Our target is a DUF721 domain-containing protein from a Planctomycetota bacterium: MGDPTRAGDLLKGIIREVKAESRRGDLVDALEQVLGEQQSTHCTVRGFRSGKLVVEVDSSPLYAELSGFRREEIRERMNEILTKRKVASITFRMGGTGHV

Our starting binder is a nanobody, numbered straight along its sequence: EVQLVESGGGLVQPGGSLRLSCAASGRTFSINLMAWFRQAPGQEREFVAGINIYRDKLLYADSVRGRFTNSRDNSKNTLYLQMNSLRAEDTAVYYCAADEGLRLGDSFLASHFKYWGQGTLVTVSS

Computed backbone of the complex, before any changes:
């Protein structure tokens, strides 16, 4: 009979590695490279599911620029940088306090 | 859901030290930002110290740099704030905050945080 603790430990290691990779936010790094330092300081990645990237923006003028004119440019430039996954679409949202 | 509980506040003399703790519970594996904010009477809540967990980066307000040290114990899901060389202007209610978002910038504002504790009072007085 195999050692269940050893098998369980190996699986836990794989799960932790997957979670750590997901939390590293290769999406964050790519988006930061596309936007540059000044615009990036206004942005927070909220999620990524089924290729849909959700980004909160805390500046109304920047939100209008990104969501109105630059969505596809940003997606394409991010995809030129990304190696492990691709962004199918980006949703920009105005960020704010008071929602929790 | 994430719940945050602060502790360690109290009365201390100028020049003294305190260590605040923020215990996080619930779905803490999804938390990417943790921070301390403080609010003195009649003032707006201000950033004190924080950690961008995704980038393993510690951030401090200029007013506390060199005096306060932020640290985290992953095994206990606890954020600590070691406060040294305390001054009267450090008197405030200190709040722990956390968020699931992945920040791109190096500045933390209260609007960036979804989860908040109830606060712990720190009084620096003779």
């Amino acid at each position: 009979m195999g050692d269940p603790t050893r098998a369980g430990d190996l699986l836990k290691g794989i799960i932790r590695e997957v979670k750590a990779e997901s939390r590293r936010g290769d999406l964050v790094d790519a988006l930061e490279q596309v936007l540059g330092e000044q615009q990036s300081t206004h942005c927070t990645v909220r999620g990524f599911r089924s290729g849909k990237l959700v980004v909160e923006v805390d500046s109304s003028p920047l939100y209008a620029e990104l969501s109105g004119f630059r969505r596809e440019e940003i997606r394409e430039r991010m995809n030129e940088i990304l190696t492990k996954r691709k962004v199918a679409s980006i949703t920009f949202r105005m960020g704010g306090t008071g929602h929790v | 859901e994430v719940q945050l509980v602060e502790s360690g506040g109290g009365l201390v003399q100028p020049g003294g030290s305190l260590r605040l703790s923020c215990a996080a519970s619930g779905r803490t594996f999804s938390i990417n930002l943790m921070a301390w904010f403080r609010q003195a009477p009649g003032q707006e809540r201000e950033f004190v110290a924080g950690i961008n967990i995704y980038r393993d980066k510690l951030l401090y307000a200029d007013s506390v740099r060199g005096r306060f040290t932020n640290s985290r114990d992953n095994s206990k899901n606890t954020l600590y704030l070691q406060m040294n060389s305390l001054r009267a202007e450090d008197t405030a209610v200190y709040y722990c905050a956390a968020d699931e978002g992945l920040r791109l910038g190096d500045s933390f504002l209260a609007s960036h945080f979804k989860y908040w504790g109830q606060g712990t009072l720190v009084t620096v007085s003779s």

Every structure and binding effect we discuss is a computational prediction, not something measured in a laboratory.

We begin with S107Y, in the binder's CDR3 loop, where Ser107 has no lasting contact with the target. The model reports improved binding, so we keep this mutation. The new tyrosine rests against the target's Thr41 and Asp58 and hydrogen-bonds to its His42 and Asp58. Elsewhere, binder Arg103 trades packing against target Thr44 for a salt bridge with Asp58, and binder Ser111 settles against target Gly96. A large ring with a polar tip probably reaches a patch that serine is too short to use.

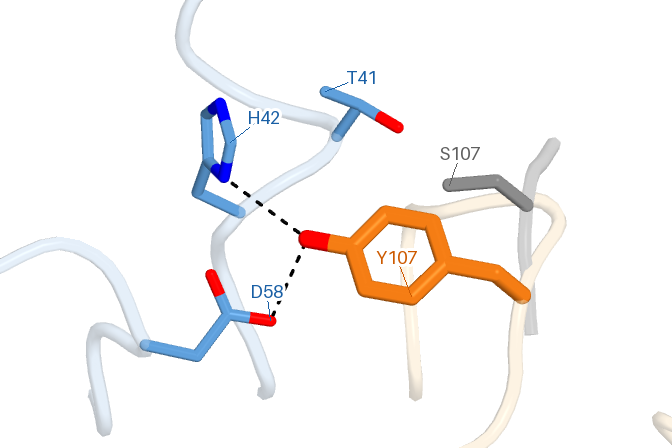
S107Y beside target Thr41, His42 and Asp58, with the old side chain in gray, the new one in orange and target residues in blue. Here and below, any dashes link polar atoms that lie close in one sampled model; the description keeps to bonds found in a majority of the models.

Next comes G105S, in the same loop. Gly105 only brushes the target's Ser40, Thr41 and Cys43. The substitution is predicted to reduce affinity sharply compared with the best design so far. The model cannot place this binder reliably, so we have no new contacts to inspect. Perhaps a side chain does not fit here, or the loop needs a backbone shape that glycine adopts most easily.

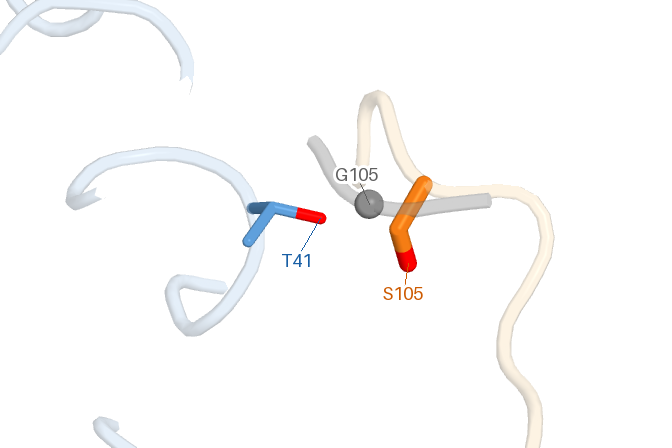
G105S beside target Thr41.

Now take another CDR3 glycine, with G101R. Gly101 lies lightly against the target's strand at Thr44, Val45 and Arg46. Modelled against the target, this candidate shows a large loss in affinity, and no dependable arrangement of the complex emerges. Arginine may be too bulky to sit so close to the strand.

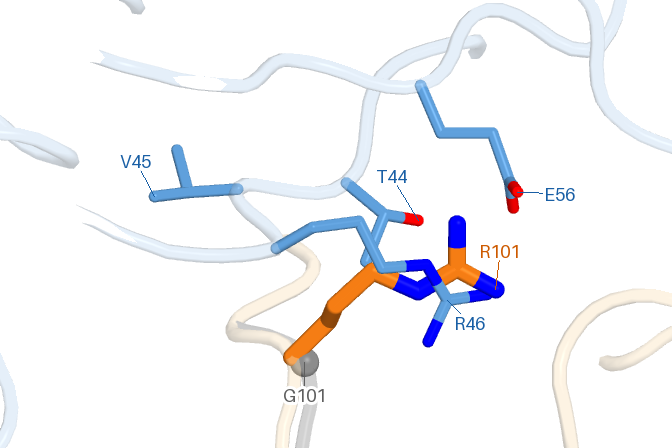
G101R near target Thr44, Val45, Arg46 and Glu56.

G101N puts a smaller, uncharged side chain at that same spot beside the target's strand. Its affinity is estimated to be far lower than that of the best design so far, again without a trustworthy structure. Since asparagine suffers too, repulsion from target Arg46 is unlikely to be the shared cause. Losing glycine's small size or flexibility would account for both results.

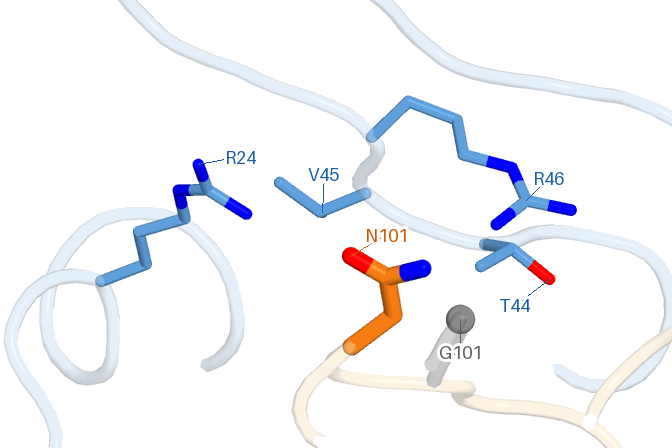
G101N near target Arg24, Thr44, Val45 and Arg46.

The next candidate is Y54H+F113L. In CDR2, Tyr54 leans on the target's Gly25 and Val28 and hydrogen-bonds to its Asp29, while Phe113 in CDR3 makes no persistent target contact. The model reports impaired binding. His54 just grazes Gly25 and Val28, and Leu113 stays off the target. The binder shifts, with its Arg103 regaining packing on target Thr44 but losing the Asp58 salt bridge, and its Tyr107 losing the bond to target His42. We cannot divide the blame between these two mutations.

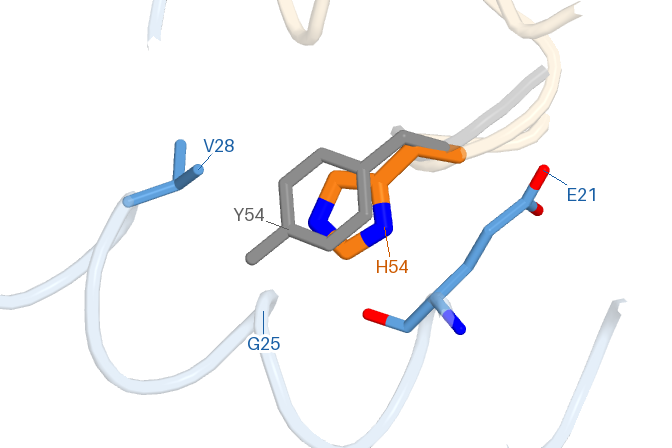
Y54H near target Glu21, Gly25 and Val28, with the earlier binder overlaid on the new pose.

With L109I, we move a side chain's branch point. Leu109, in CDR3, sits against the target's Gly98. The substitution is predicted to reduce affinity. Ile109 has no stable contact, and although binder Arg55 gains a salt bridge to target Asp29, binder Arg103 loses its bridge to Asp58. Binder Tyr107 also loses its hydrogen bonds to target His42 and Asp58. Branching next to the backbone may disturb the loop that positions Arg103 and Tyr107.

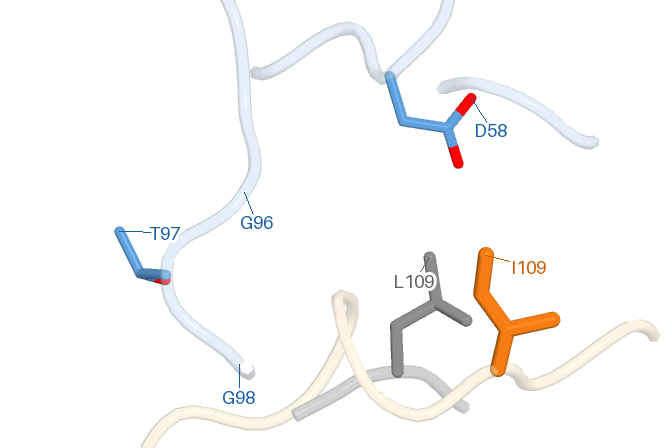
L109I near target Asp58, Gly96, Thr97 and Gly98.

Consider R103Q, also in CDR3. Arg103 hydrogen-bonds to the target's Thr44 and to the backbone of its Thr41 and Cys43, and pairs with its Asp58. Here the calculation gives a large loss in affinity, with no convincing placement of the binder. Glutamine can form hydrogen bonds, but it is shorter and uncharged, and probably cannot hold this network together.

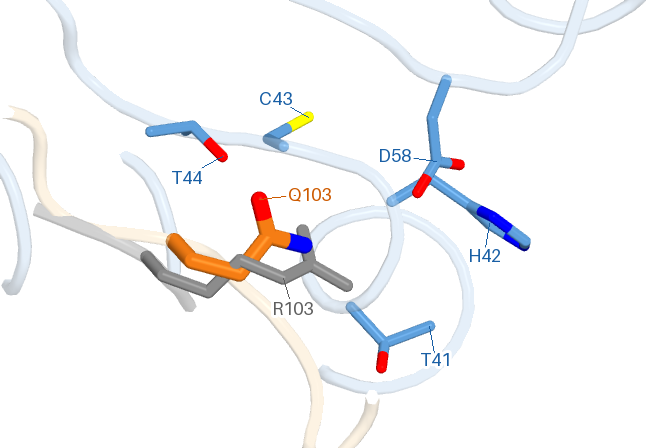
R103Q among target Thr41, His42, Cys43, Thr44 and Asp58.

Y54S+G105P changes both loops. Binder Tyr54 contacts the target's Gly25, Val28 and Asp29, and binder Gly105 skims its Ser40, Thr41 and Cys43. Estimated affinity is far below that of the best design so far, and the bound structure is uncertain. Serine removes an aromatic surface, while proline restricts the backbone where serine is already poorly tolerated. Either or both could contribute.

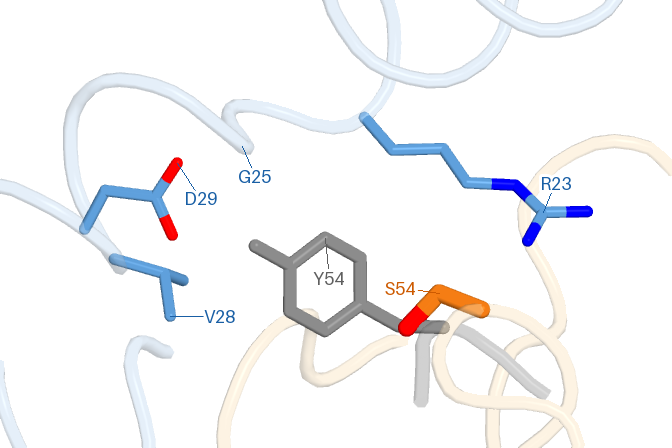
Y54S near target Arg23, Gly25, Val28 and Asp29.

Still building on S107Y alone, we try R55K. Arg55, in CDR2, forms a salt bridge with Glu32 on the target's helix. The model's verdict is improved binding, and this becomes the best design so far. The binder repositions, and Lys55 keeps the positive charge but holds no steady partner on the target. The contacts do not explain this gain.

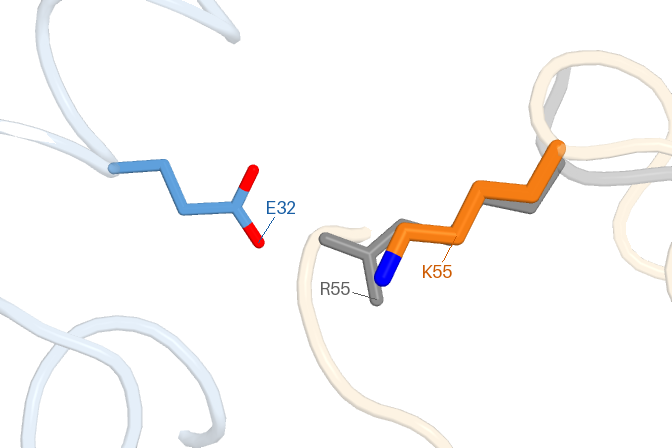
R55K beside target Glu32.

With Lys55 in place, we test Y54H as a single mutation. Tyr54 still rests on the target's Gly25 and Val28 and bonds to its Asp29. The substitution is predicted to be roughly neutral for affinity, and it is not carried forward. The binder moves, and His54 makes no lasting contact. The tyrosine's contacts therefore seem dispensable in this setting. Because the neighbor at position 55 has changed, this does not prove that F113L causes the earlier loss.

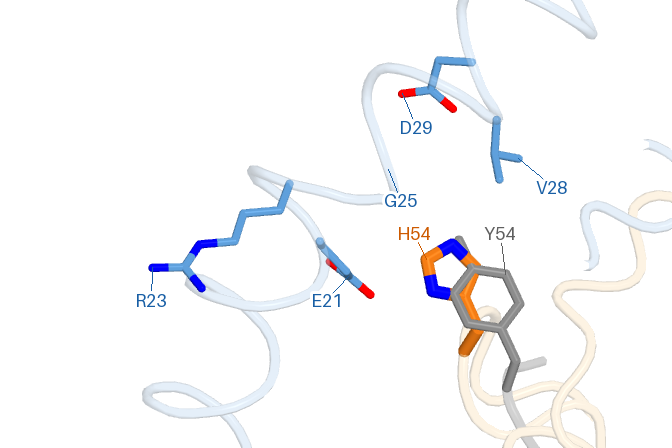
Y54H near target Glu21, Arg23, Gly25, Val28 and Asp29.

G101N also returns in the Lys55 design, where Gly101 still brushes the target's Thr44, Val45 and Arg46. Modelled against the target, it gives a large loss in affinity and no reliable complex. Seeing this in both backgrounds suggests a local need for glycine in the loop.

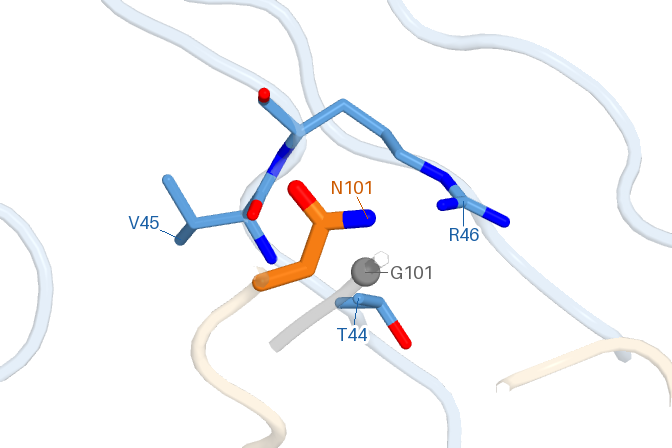
G101N beside target Thr44, Val45 and Arg46.

G101L+L102W changes that lightly touching glycine along with its neighbor. Binder Leu102 nestles against the target's Arg23, Arg24 and Val28, and its backbone hydrogen-bonds to that of target Val45. Affinity is estimated to be far lower than for the best design so far, and the model finds no credible way to seat the binder. This fits the other Gly101 replacements, although tryptophan's bulk could also crowd the helix.

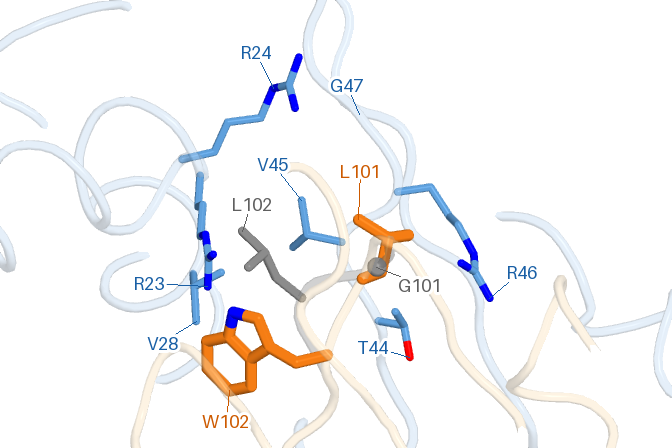
G101L+L102W near target Arg23, Arg24, Val28 and Thr44 through Gly47.

Now we have Y54F+L102I. Tyr54 touches target Gly25 and Val28 and bonds to Asp29, while Leu102 meets target Arg23, Arg24 and Val28 and bonds to the Val45 backbone. The model reports improved binding, and we carry both mutations forward.

In the shifted complex, Phe54 rests on target Val28, without the Asp29 bond. Ile102 lies against target Arg24 and Val28 and keeps the backbone bond to Val45. Binder Lys55 now forms a salt bridge with target Glu32, and binder Arg103 gains packing against target Thr44. The two nonpolar side chains may fit better around Val28, but we cannot credit either one alone.

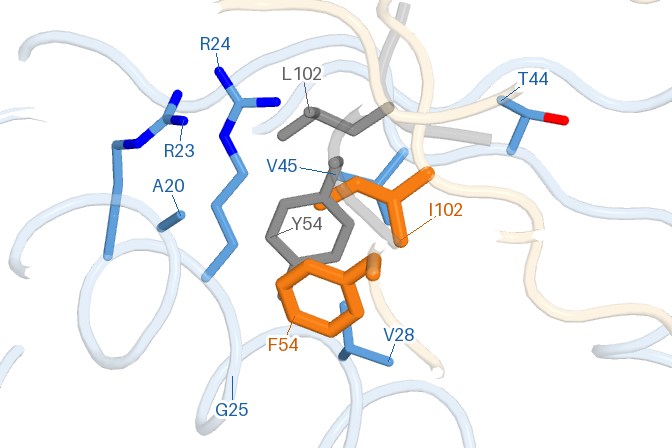
Y54F+L102I near target Ala20, Arg23, Arg24, Gly25, Val28, Thr44 and Val45.

F54R then puts a positive charge in place of the ring that touches target Val28. The substitution is expected to reduce affinity. Arg54 merely skims target Gly25, and binder Lys55 loses its bridge to target Glu32. Arginine seems a poorer partner for the nonpolar valine, and it forms no compensating salt bridge with the target's nearby Asp29.

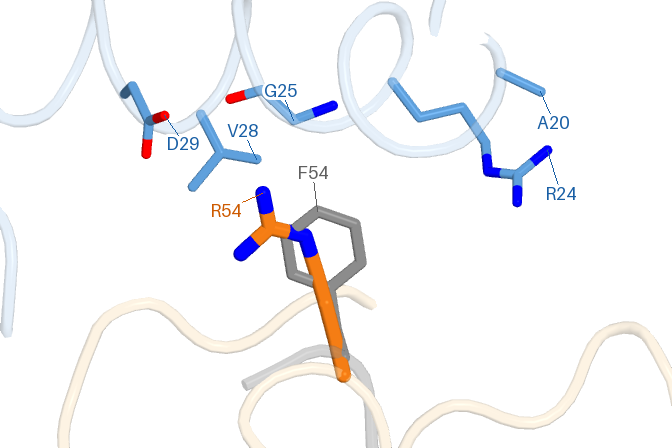
F54R near target Ala20, Arg24, Gly25, Val28 and Asp29.

Back in CDR3, we try R103P+Y107M. Arg103 bonds to the target backbone at Thr41 and Cys43, and both bonds to and lies against Thr44. Tyr107 presses on target Thr41 and Asp58, with hydrogen bonds to the Thr41 backbone, His42 and Asp58. The computed result is a large loss in affinity.

Pro103 only grazes target Cys43 and Thr44, as Met107 does Thr41. Binder Phe54 moves from target Val28 to Arg24, and binder Ser111 replaces His112 in bonding to target Asp58. Neither new side chain can donate a hydrogen bond, which likely explains the loss of the polar network.

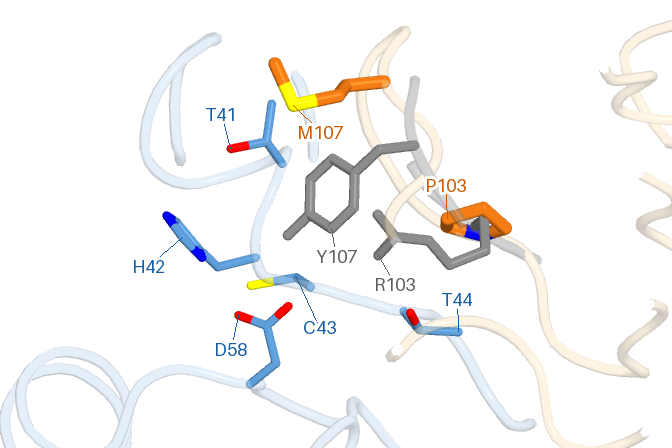
R103P+Y107M among target Thr41, His42, Cys43, Thr44 and Asp58.

F54Y+Y107G alters the binder's Phe54, which sits on target Val28, and its Tyr107, which engages target Thr41, His42 and Asp58. This candidate's estimated affinity is far lower than that of the best design so far. Tyr54 touches target Gly25 and Val28 and recovers its bond to Asp29, but Gly107 has no lasting contact. The binder also shifts, and its Lys55 loses target Glu32. Removing Tyr107 is a plausible cause, given our first candidate, though this pair does not isolate it.

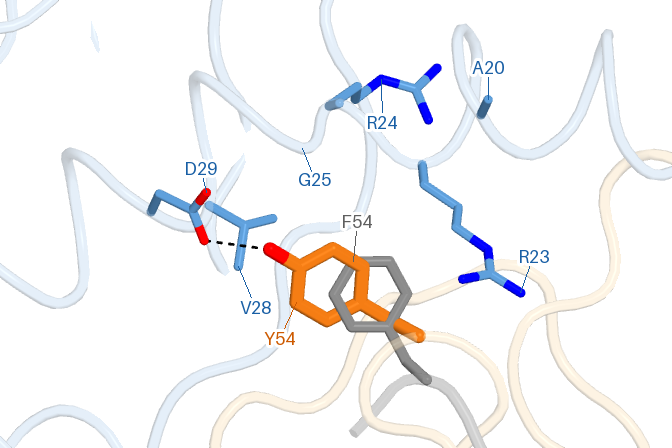
F54Y near target Ala20, Arg23, Arg24, Gly25, Val28 and Asp29.

The best design overall carries Y54F+R55K+L102I+S107Y and is predicted to bind far better than the starting nanobody, with a confidently modelled interface. Here is its sequence: EVQLVESGGGLVQPGGSLRLSCAASGRTFSINLMAWFRQAPGQEREFVAGINIFKDKLLYADSVRGRFTNSRDNSKNTLYLQMNSLRAEDTAVYYCAADEGIRLGDYFLASHFKYWGQGTLVTVSS

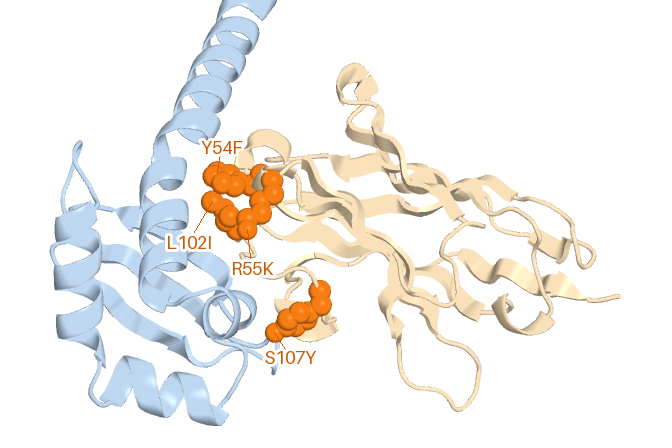
The whole final complex, with the target in pale blue, the binder in pale orange and side chains that differ from the start as orange spheres.

So what does this target want from a binder? The predictions favor a CDR3 that lies along the target's strand, with binder Ile102 and Leu104 making backbone hydrogen bonds to target Val45 and Cys43. Those two side chains join binder Phe54 in a nonpolar cluster around target Val28. Beside it, the target's polar patch of Thr41 through Thr44 and Asp58 is best served by long hydrogen-bonding side chains, arginine at binder position 103 and tyrosine at 107. Lysine is preferred to arginine at binder position 55, facing target Glu32. Binder Asp99 pairs with target Arg46, and binder His112 bonds to target Asp58, although these two, like Leu104, are untested by mutation.

The predictions also favor keeping the binder's Gly101, Gly105 and Leu109, modest as their contacts look. They argue against adding side chains at those glycines, placing arginine at position 54, or giving up the reach and hydrogen bonds of Arg103 and Tyr107.